# Fitting a nanobody to a helical repeat surface

A surface built from helices poses a mixed chemical problem. Here methionines and other nonpolar groups lie among charged side chains, so a binder must cover greasy surface without stripping water from charges it cannot pair. The target is a tetratricopeptide repeat-containing protein from Thermoflexus hugenholtzii, possibly a single domain of it, and the binder is a nanobody (VHH).

Target sequence: MHQREGQNAYRELAQQNPEVFLPHLARSLNDLGMWLSELGRREEALQATREAVEIYRRLAPQRPQTFLPDLAMSLGAYGSVLLDLGRAREAREAFAEGLRILLPFLRAEPAAFREPASVMLQGYQRACEALGETPDAPLIGEISRNLVTPAIEPDVLPGSAP

Starting nanobody: EVQLVESGGGLVQPGGSLRLSCAASGFTFSKYNMSWVRQAPGKGLEWVSYIHKYGFFTNYADSVKGRFTISRDNSKNTLYLQMNSLRAEDTASYYCARVTGGGRVPDVWGQGTLVTVSS

All structures and binding effects here are computed, and none of these nanobodies has been made or assayed. Residues are numbered sequentially along each chain, not by an antibody scheme. Each mutant is built from and compared with the working design, the best one so far.

## 1. p.Phe56Tyr

This change adds a hydroxyl to Phe56 in CDR2, the nanobody's second binding loop. The starting design has no reliable placement on the target, so the ring has no assignable partners. The mutant is predicted to bind more weakly and is dropped. Its placement is also uncertain, leaving the loss unexplained.

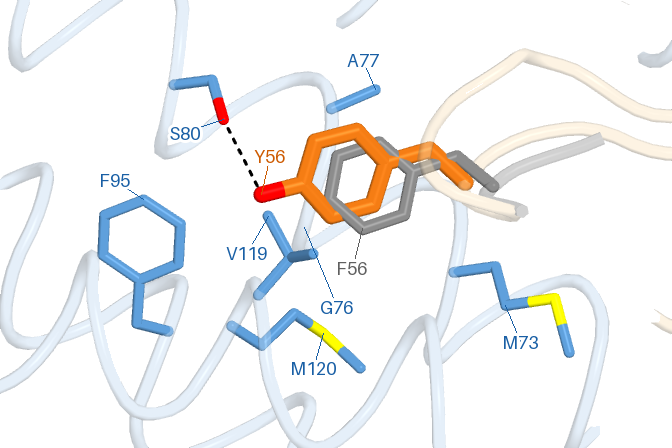
Binder p.Phe56Tyr, with the old side chain in gray, the new in orange, and target residues including Met73, Val119 and Met120 in blue. Throughout, dashed lines are the polar contacts of just the one model drawn; only those that persist from model to model count as bonds in the text.

## 2. p.Phe57Glu

The neighboring CDR2 ring, whose partners are likewise unknown, becomes a carboxylate. The result is a predicted loss, so Phe57 stays. Removing nonpolar surface may matter, but no dependable complex emerges to support that idea.

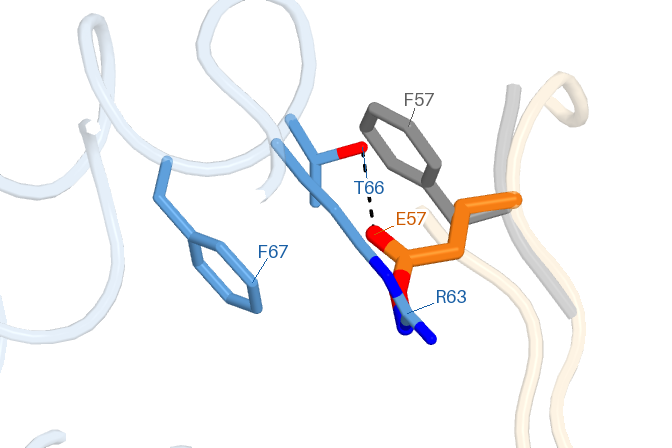
Binder p.Phe57Glu with target Arg63, Thr66 and Phe67, the old binder overlaid on the new pose.

## 3. p.Phe56Tyr, p.Phe57Lys and p.Gly102Glu

CDR2 receives a hydroxyl and a positive charge, while the third loop, CDR3, receives a negative charge. None of the replaced residues has defined contacts. The combination underperforms in silico and is discarded. The binding geometry stays unresolved, and no single change can be blamed.

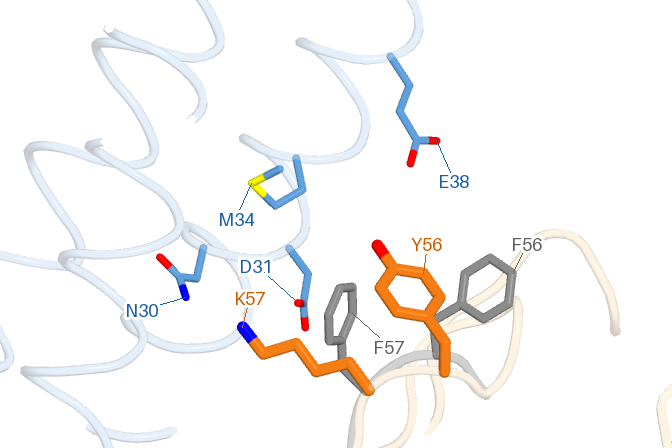
Binder p.Phe56Tyr and p.Phe57Lys with target Asn30, Asp31, Met34 and Glu38, the old binder overlaid on the new pose.

## 4. p.Gly55Ile

A branched side chain replaces flexible Gly55 in CDR2, another residue without known partners. The change is expected to hurt and is not kept. Isoleucine may restrict the loop unfavorably, although the complex is too uncertain to tell.

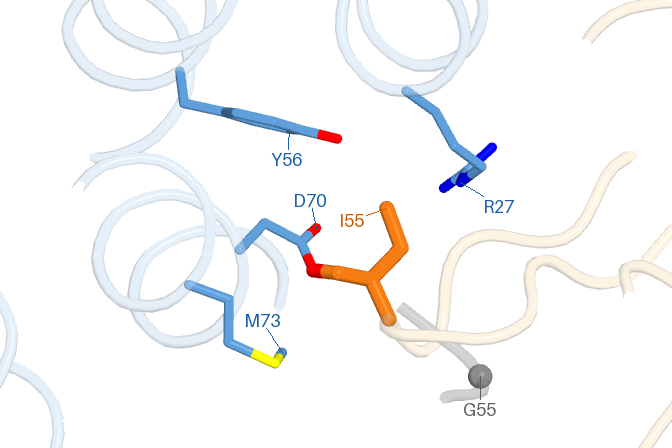
Binder p.Gly55Ile with target Arg27, Tyr56, Asp70 and Met73, the old binder overlaid on the new pose.

## 5. p.Gly102Arg

In CDR3, Gly102, with no established contacts, becomes a long, positively charged arginine. This is predicted to improve binding, and the mutant becomes the working design.

The nanobody now has a credible placement, with Arg102 lying against target Met1 and Trp35. Arginine's hydrocarbon stem and flat guanidinium group both suit an aromatic neighbor, so this packing plausibly helps anchor the loop.

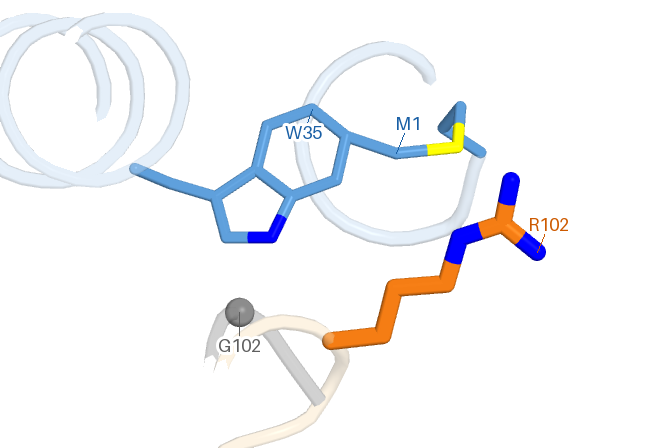
Binder p.Gly102Arg with target Met1 and Trp35.

## 6. p.Phe56Tyr

The hydroxyl is added again, now alongside Arg102. In the working design, Phe56 nestles among target Gly76, Ala77, Pro116, Val119 and Met120. The predicted loss is large, and phenylalanine is retained.

The mutant no longer settles into a clear position. A hydroxyl is costly to bury without a hydrogen-bond partner, which may explain why this nonpolar patch disfavors it.

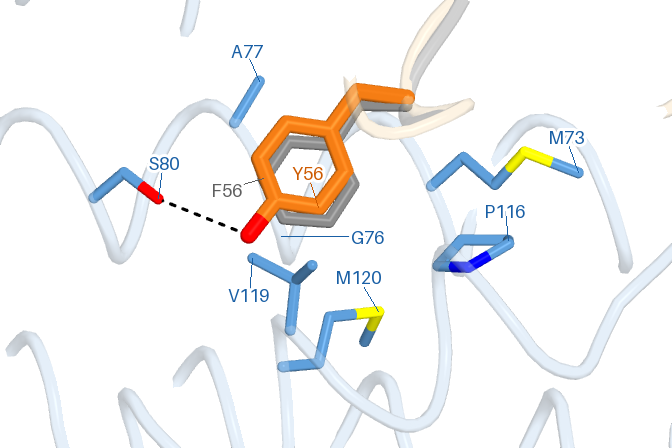
Binder p.Phe56Tyr with target residues including Gly76, Ala77, Pro116, Val119 and Met120.

## 7. p.Gly55Ala, p.Phe57Leu and p.Gly101Asn

These changes span both loops. Beforehand, Gly55 grazes target Met73 and Pro116, Phe57 rests on target Arg27 and Asp31, and Gly101 brushes target Trp35 and Glu38. Together they are predicted to impair binding severely, and the mutant is set aside.

No trustworthy contacts remain to interpret. Either glycine could provide needed clearance or backbone freedom, but the effects cannot be separated here.

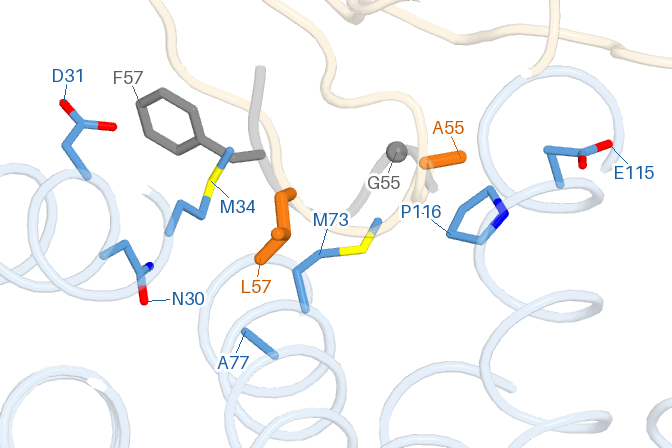
Binder p.Phe57Leu and p.Gly55Ala with target residues including Asn30, Asp31, Met73 and Pro116.

## 8. p.Gly55Ala

On its own, this change adds a methyl group where Gly55 skims target Met73 and Pro116. The mutant underperforms in silico, leaving the working design as it is.

Ala55 presses against target Glu115 and Pro116, and the nanobody shifts. The methyl may push the rest of the loop into a poorer fit: closer local contact need not improve the whole interface.

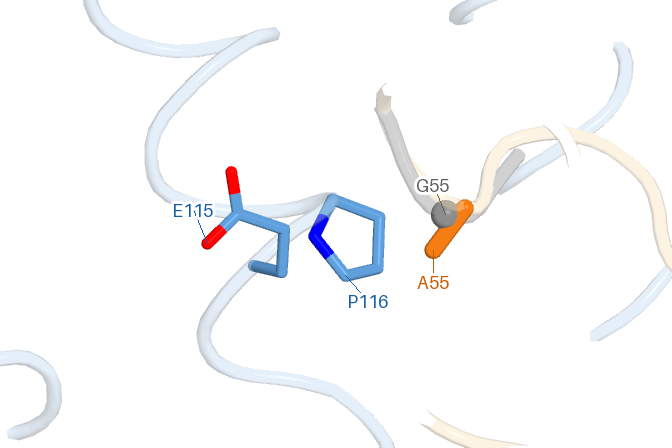
Binder p.Gly55Ala with target Glu115 and Pro116.

## 9. p.Gly55Ala, p.Phe57Leu and p.Thr58Pro

Here all the changes fall in CDR2. Gly55 lightly meets target Met73 and Pro116, Phe57 lies on target Arg27 and Asp31, and Thr58 has no lasting partner. The mutant is predicted to bind more tightly, and all three changes are carried forward.

Ala55 meets target Glu115 and Pro116. Leu57 fits against target Asn30, Tyr56, Asp70, Met73 and Ser74, and the Pro58 backbone hydrogen-bonds to target Arg27. Elsewhere, binder His52 gains a hydrogen bond to target Glu38, and binder Phe56 reaches target Met73.

Proline may stiffen the loop while leucine enters a space less suited to a flat ring. Neither earns sole credit, since proline is not tried alone and the alanine and leucine also appear in mutant 7.

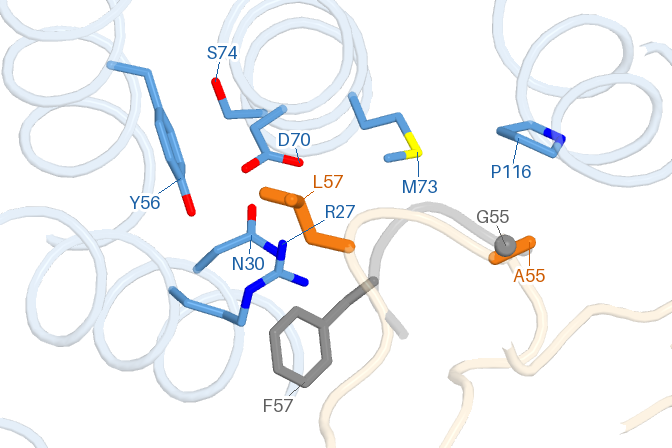
Binder p.Phe57Leu and p.Gly55Ala with target residues including Asn30, Tyr56, Asp70, Met73 and Pro116.

## 10. p.Gly103Leu

Leucine replaces a CDR3 glycine that makes no persistent contact with the target. The outcome is a predicted gain, and Leu103 joins the working design.

The leucine finds no stable partner either. However, neighboring Arg102 now hydrogen-bonds through its backbone to target Trp35 and leans on target Leu39. The benefit is therefore probably indirect, perhaps from narrowing the range of shapes the loop adopts.

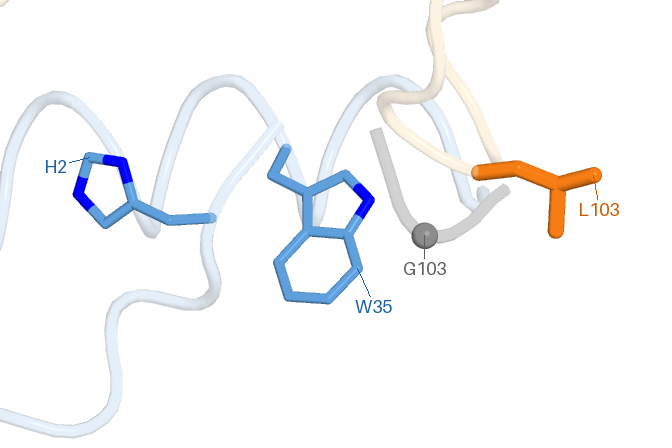
Binder p.Gly103Leu with target His2 and Trp35.

## 11. p.Tyr50Ala

This change removes the CDR2 ring that rests against target Met1. It is expected to hurt greatly, so Tyr50 stays.

Ala50 keeps no steady hold on the target, and the nanobody moves. Binder Tyr54 loses its packing with target Ser80, as does binder Asn59 with target Asp31. New contacts form, from the Leu57 backbone and Asn59 to target Arg27 and from Pro58 to target Met73, but apparently do not compensate. The tyrosine may support the orientation of the whole interface.

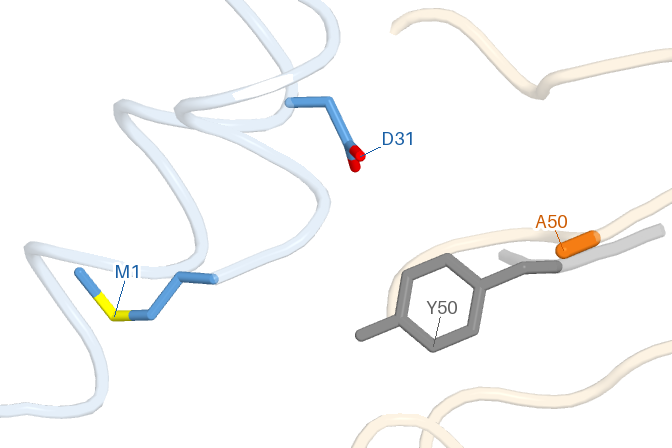
Binder p.Tyr50Ala with target Met1 and Asp31.

## 12. p.Ala55Trp

Ala55, tucked against target Glu115 and Pro116, becomes the largest amino acid. A large predicted loss follows, and alanine is kept. The nanobody can no longer be placed with confidence, possibly because an indole needs far more room than this position offers.

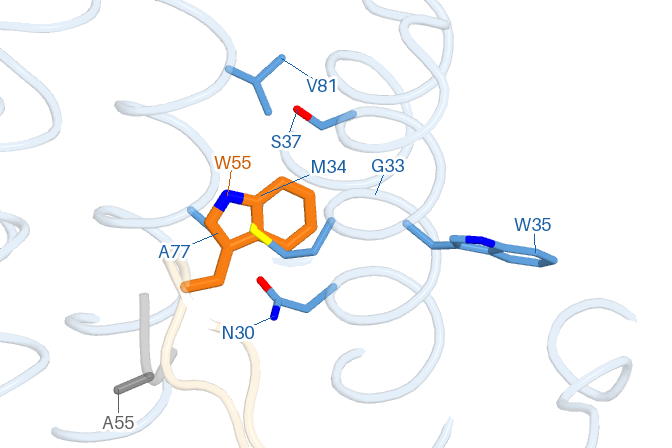
Binder p.Ala55Trp overlaid on the earlier design's pose, with target residues including Met34, Trp35 and Ala77.

## 13. p.Phe56Asn, p.Pro58Tyr and p.Arg104Leu

Phe56 occupies the nonpolar patch, and the Pro58 backbone bonds to target Arg27. In CDR3, Arg104 lies against target Met1 and Trp35, forms a salt bridge with target Asp31 and hydrogen-bonds to that residue's backbone. With all three replaced, the mutant is predicted to bind far more weakly and is rejected.

Its position on the target becomes indeterminate. Lost nonpolar packing, loop rigidity and charge pairing could each contribute, in unknown shares.

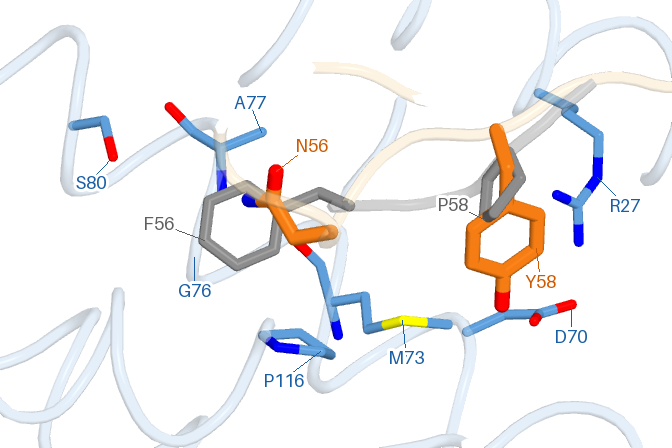
Binder p.Phe56Asn and p.Pro58Tyr overlaid on the earlier design's pose, with target residues including Arg27, Met73 and Pro116.

## 14. p.Phe56Leu

A smaller hydrophobic side chain replaces the ring that contacts target Met73, Gly76, Ala77, Pro116, Val119 and Met120. This is predicted to impair binding sharply, and Phe56 remains.

No well-defined complex results. Hydrophobicity alone seems insufficient, perhaps because a broad ring covers the target helix at its small glycine and alanine residues better than a branched chain can.

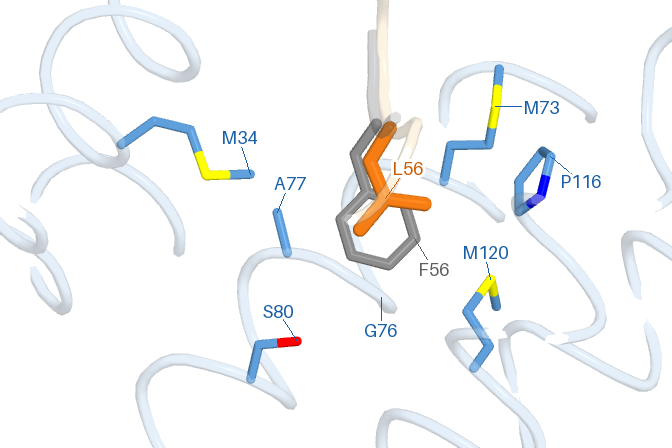
Binder p.Phe56Leu with target residues including Met73, Gly76, Ala77 and Met120.

## 15. p.Ala55Thr

Threonine adds a hydroxyl and a methyl where Ala55 touches target Glu115 and Pro116. The mutant underperforms heavily in silico and is not adopted.

Its placement is unreliable, so contacts cannot explain the result. Together with the isoleucine and tryptophan mutants, it suggests that position 55 has little tolerance for branching or bulk.

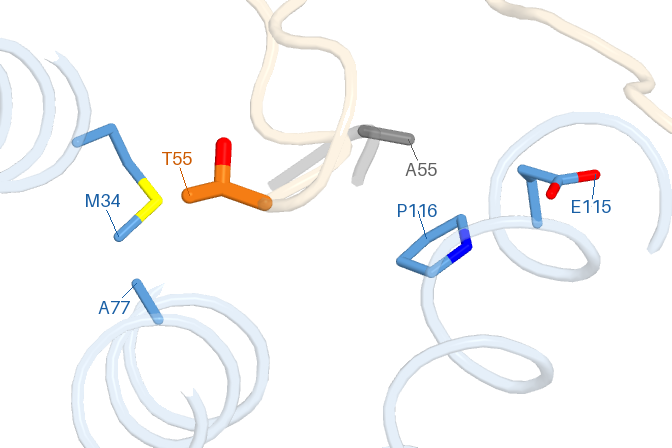
Binder p.Ala55Thr overlaid on the earlier design's pose, with target Met34, Ala77, Glu115 and Pro116.

## 16. p.Phe56Tyr

Tyrosine now enters the remodeled CDR2, where Phe56 covers the nonpolar patch, including target Met73. The change brings a predicted loss, and the working design stands.

Binder Tyr56 keeps the same neighbors. The Leu57 backbone gains a hydrogen bond to target Arg27, while binder Asn59 loses its packing against target Asp31. The ring evidently fits, but burying its hydroxyl probably carries a cost. Tyrosine trails phenylalanine in every background tried.

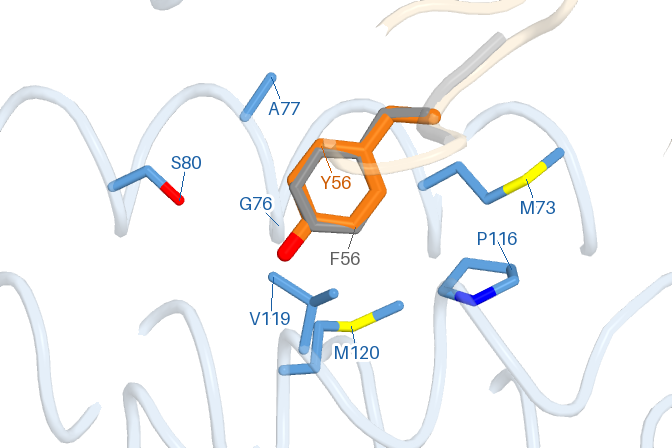
Binder p.Phe56Tyr with target Met73, Gly76, Ala77, Ser80, Pro116, Val119 and Met120.

## What the predictions favor

The best design overall is mutant 10, carrying p.Gly55Ala, p.Phe57Leu, p.Thr58Pro, p.Gly102Arg and p.Gly103Leu. It far outperforms the start in silico, and its interface is confidently modeled.

Final sequence: EVQLVESGGGLVQPGGSLRLSCAASGFTFSKYNMSWVRQAPGKGLEWVSYIHKYAFLPNYADSVKGRFTISRDNSKNTLYLQMNSLRAEDTASYYCARVTGRLRVPDVWGQGTLVTVSS

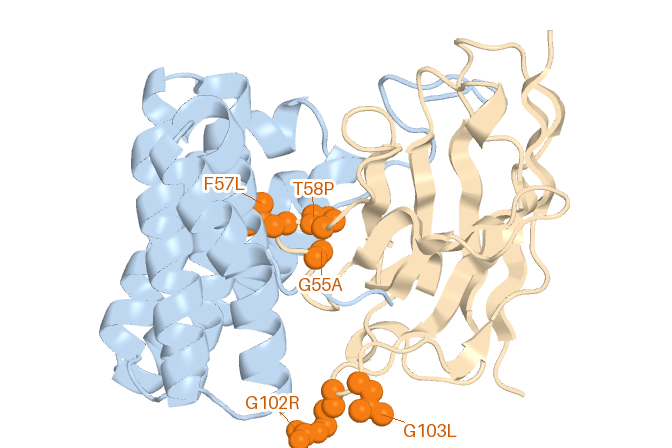
The final complex, with the target pale blue, the binder pale orange and side chains that differ from the start as orange spheres.

In CDR2, the predictions favor phenylalanine at binder position 56, set into the nonpolar patch around target Ala77 and Met120. They also favor keeping Tyr50 against target Met1. Small Ala55, aliphatic Leu57 and rigid Pro58 are favored as a set, although alanine alone is expected to hurt.

In CDR3, they favor arginine at 102 beside target Trp35, and leucine over glycine at 103, probably for loop shape. Binder Arg104 pairs with target Asp31, while binder His52, Asn59 and framework Asn74 hydrogen-bond to target Glu38, Asp31 and Glu115, respectively. These suggest that the target's acids want polar partners, though no mutant isolates their value.

The predictions argue against a hydroxyl or a smaller side chain at binder position 56, anything larger than alanine at 55, and trimming Tyr50 to alanine. More tentatively, they also disfavor a charge at 57.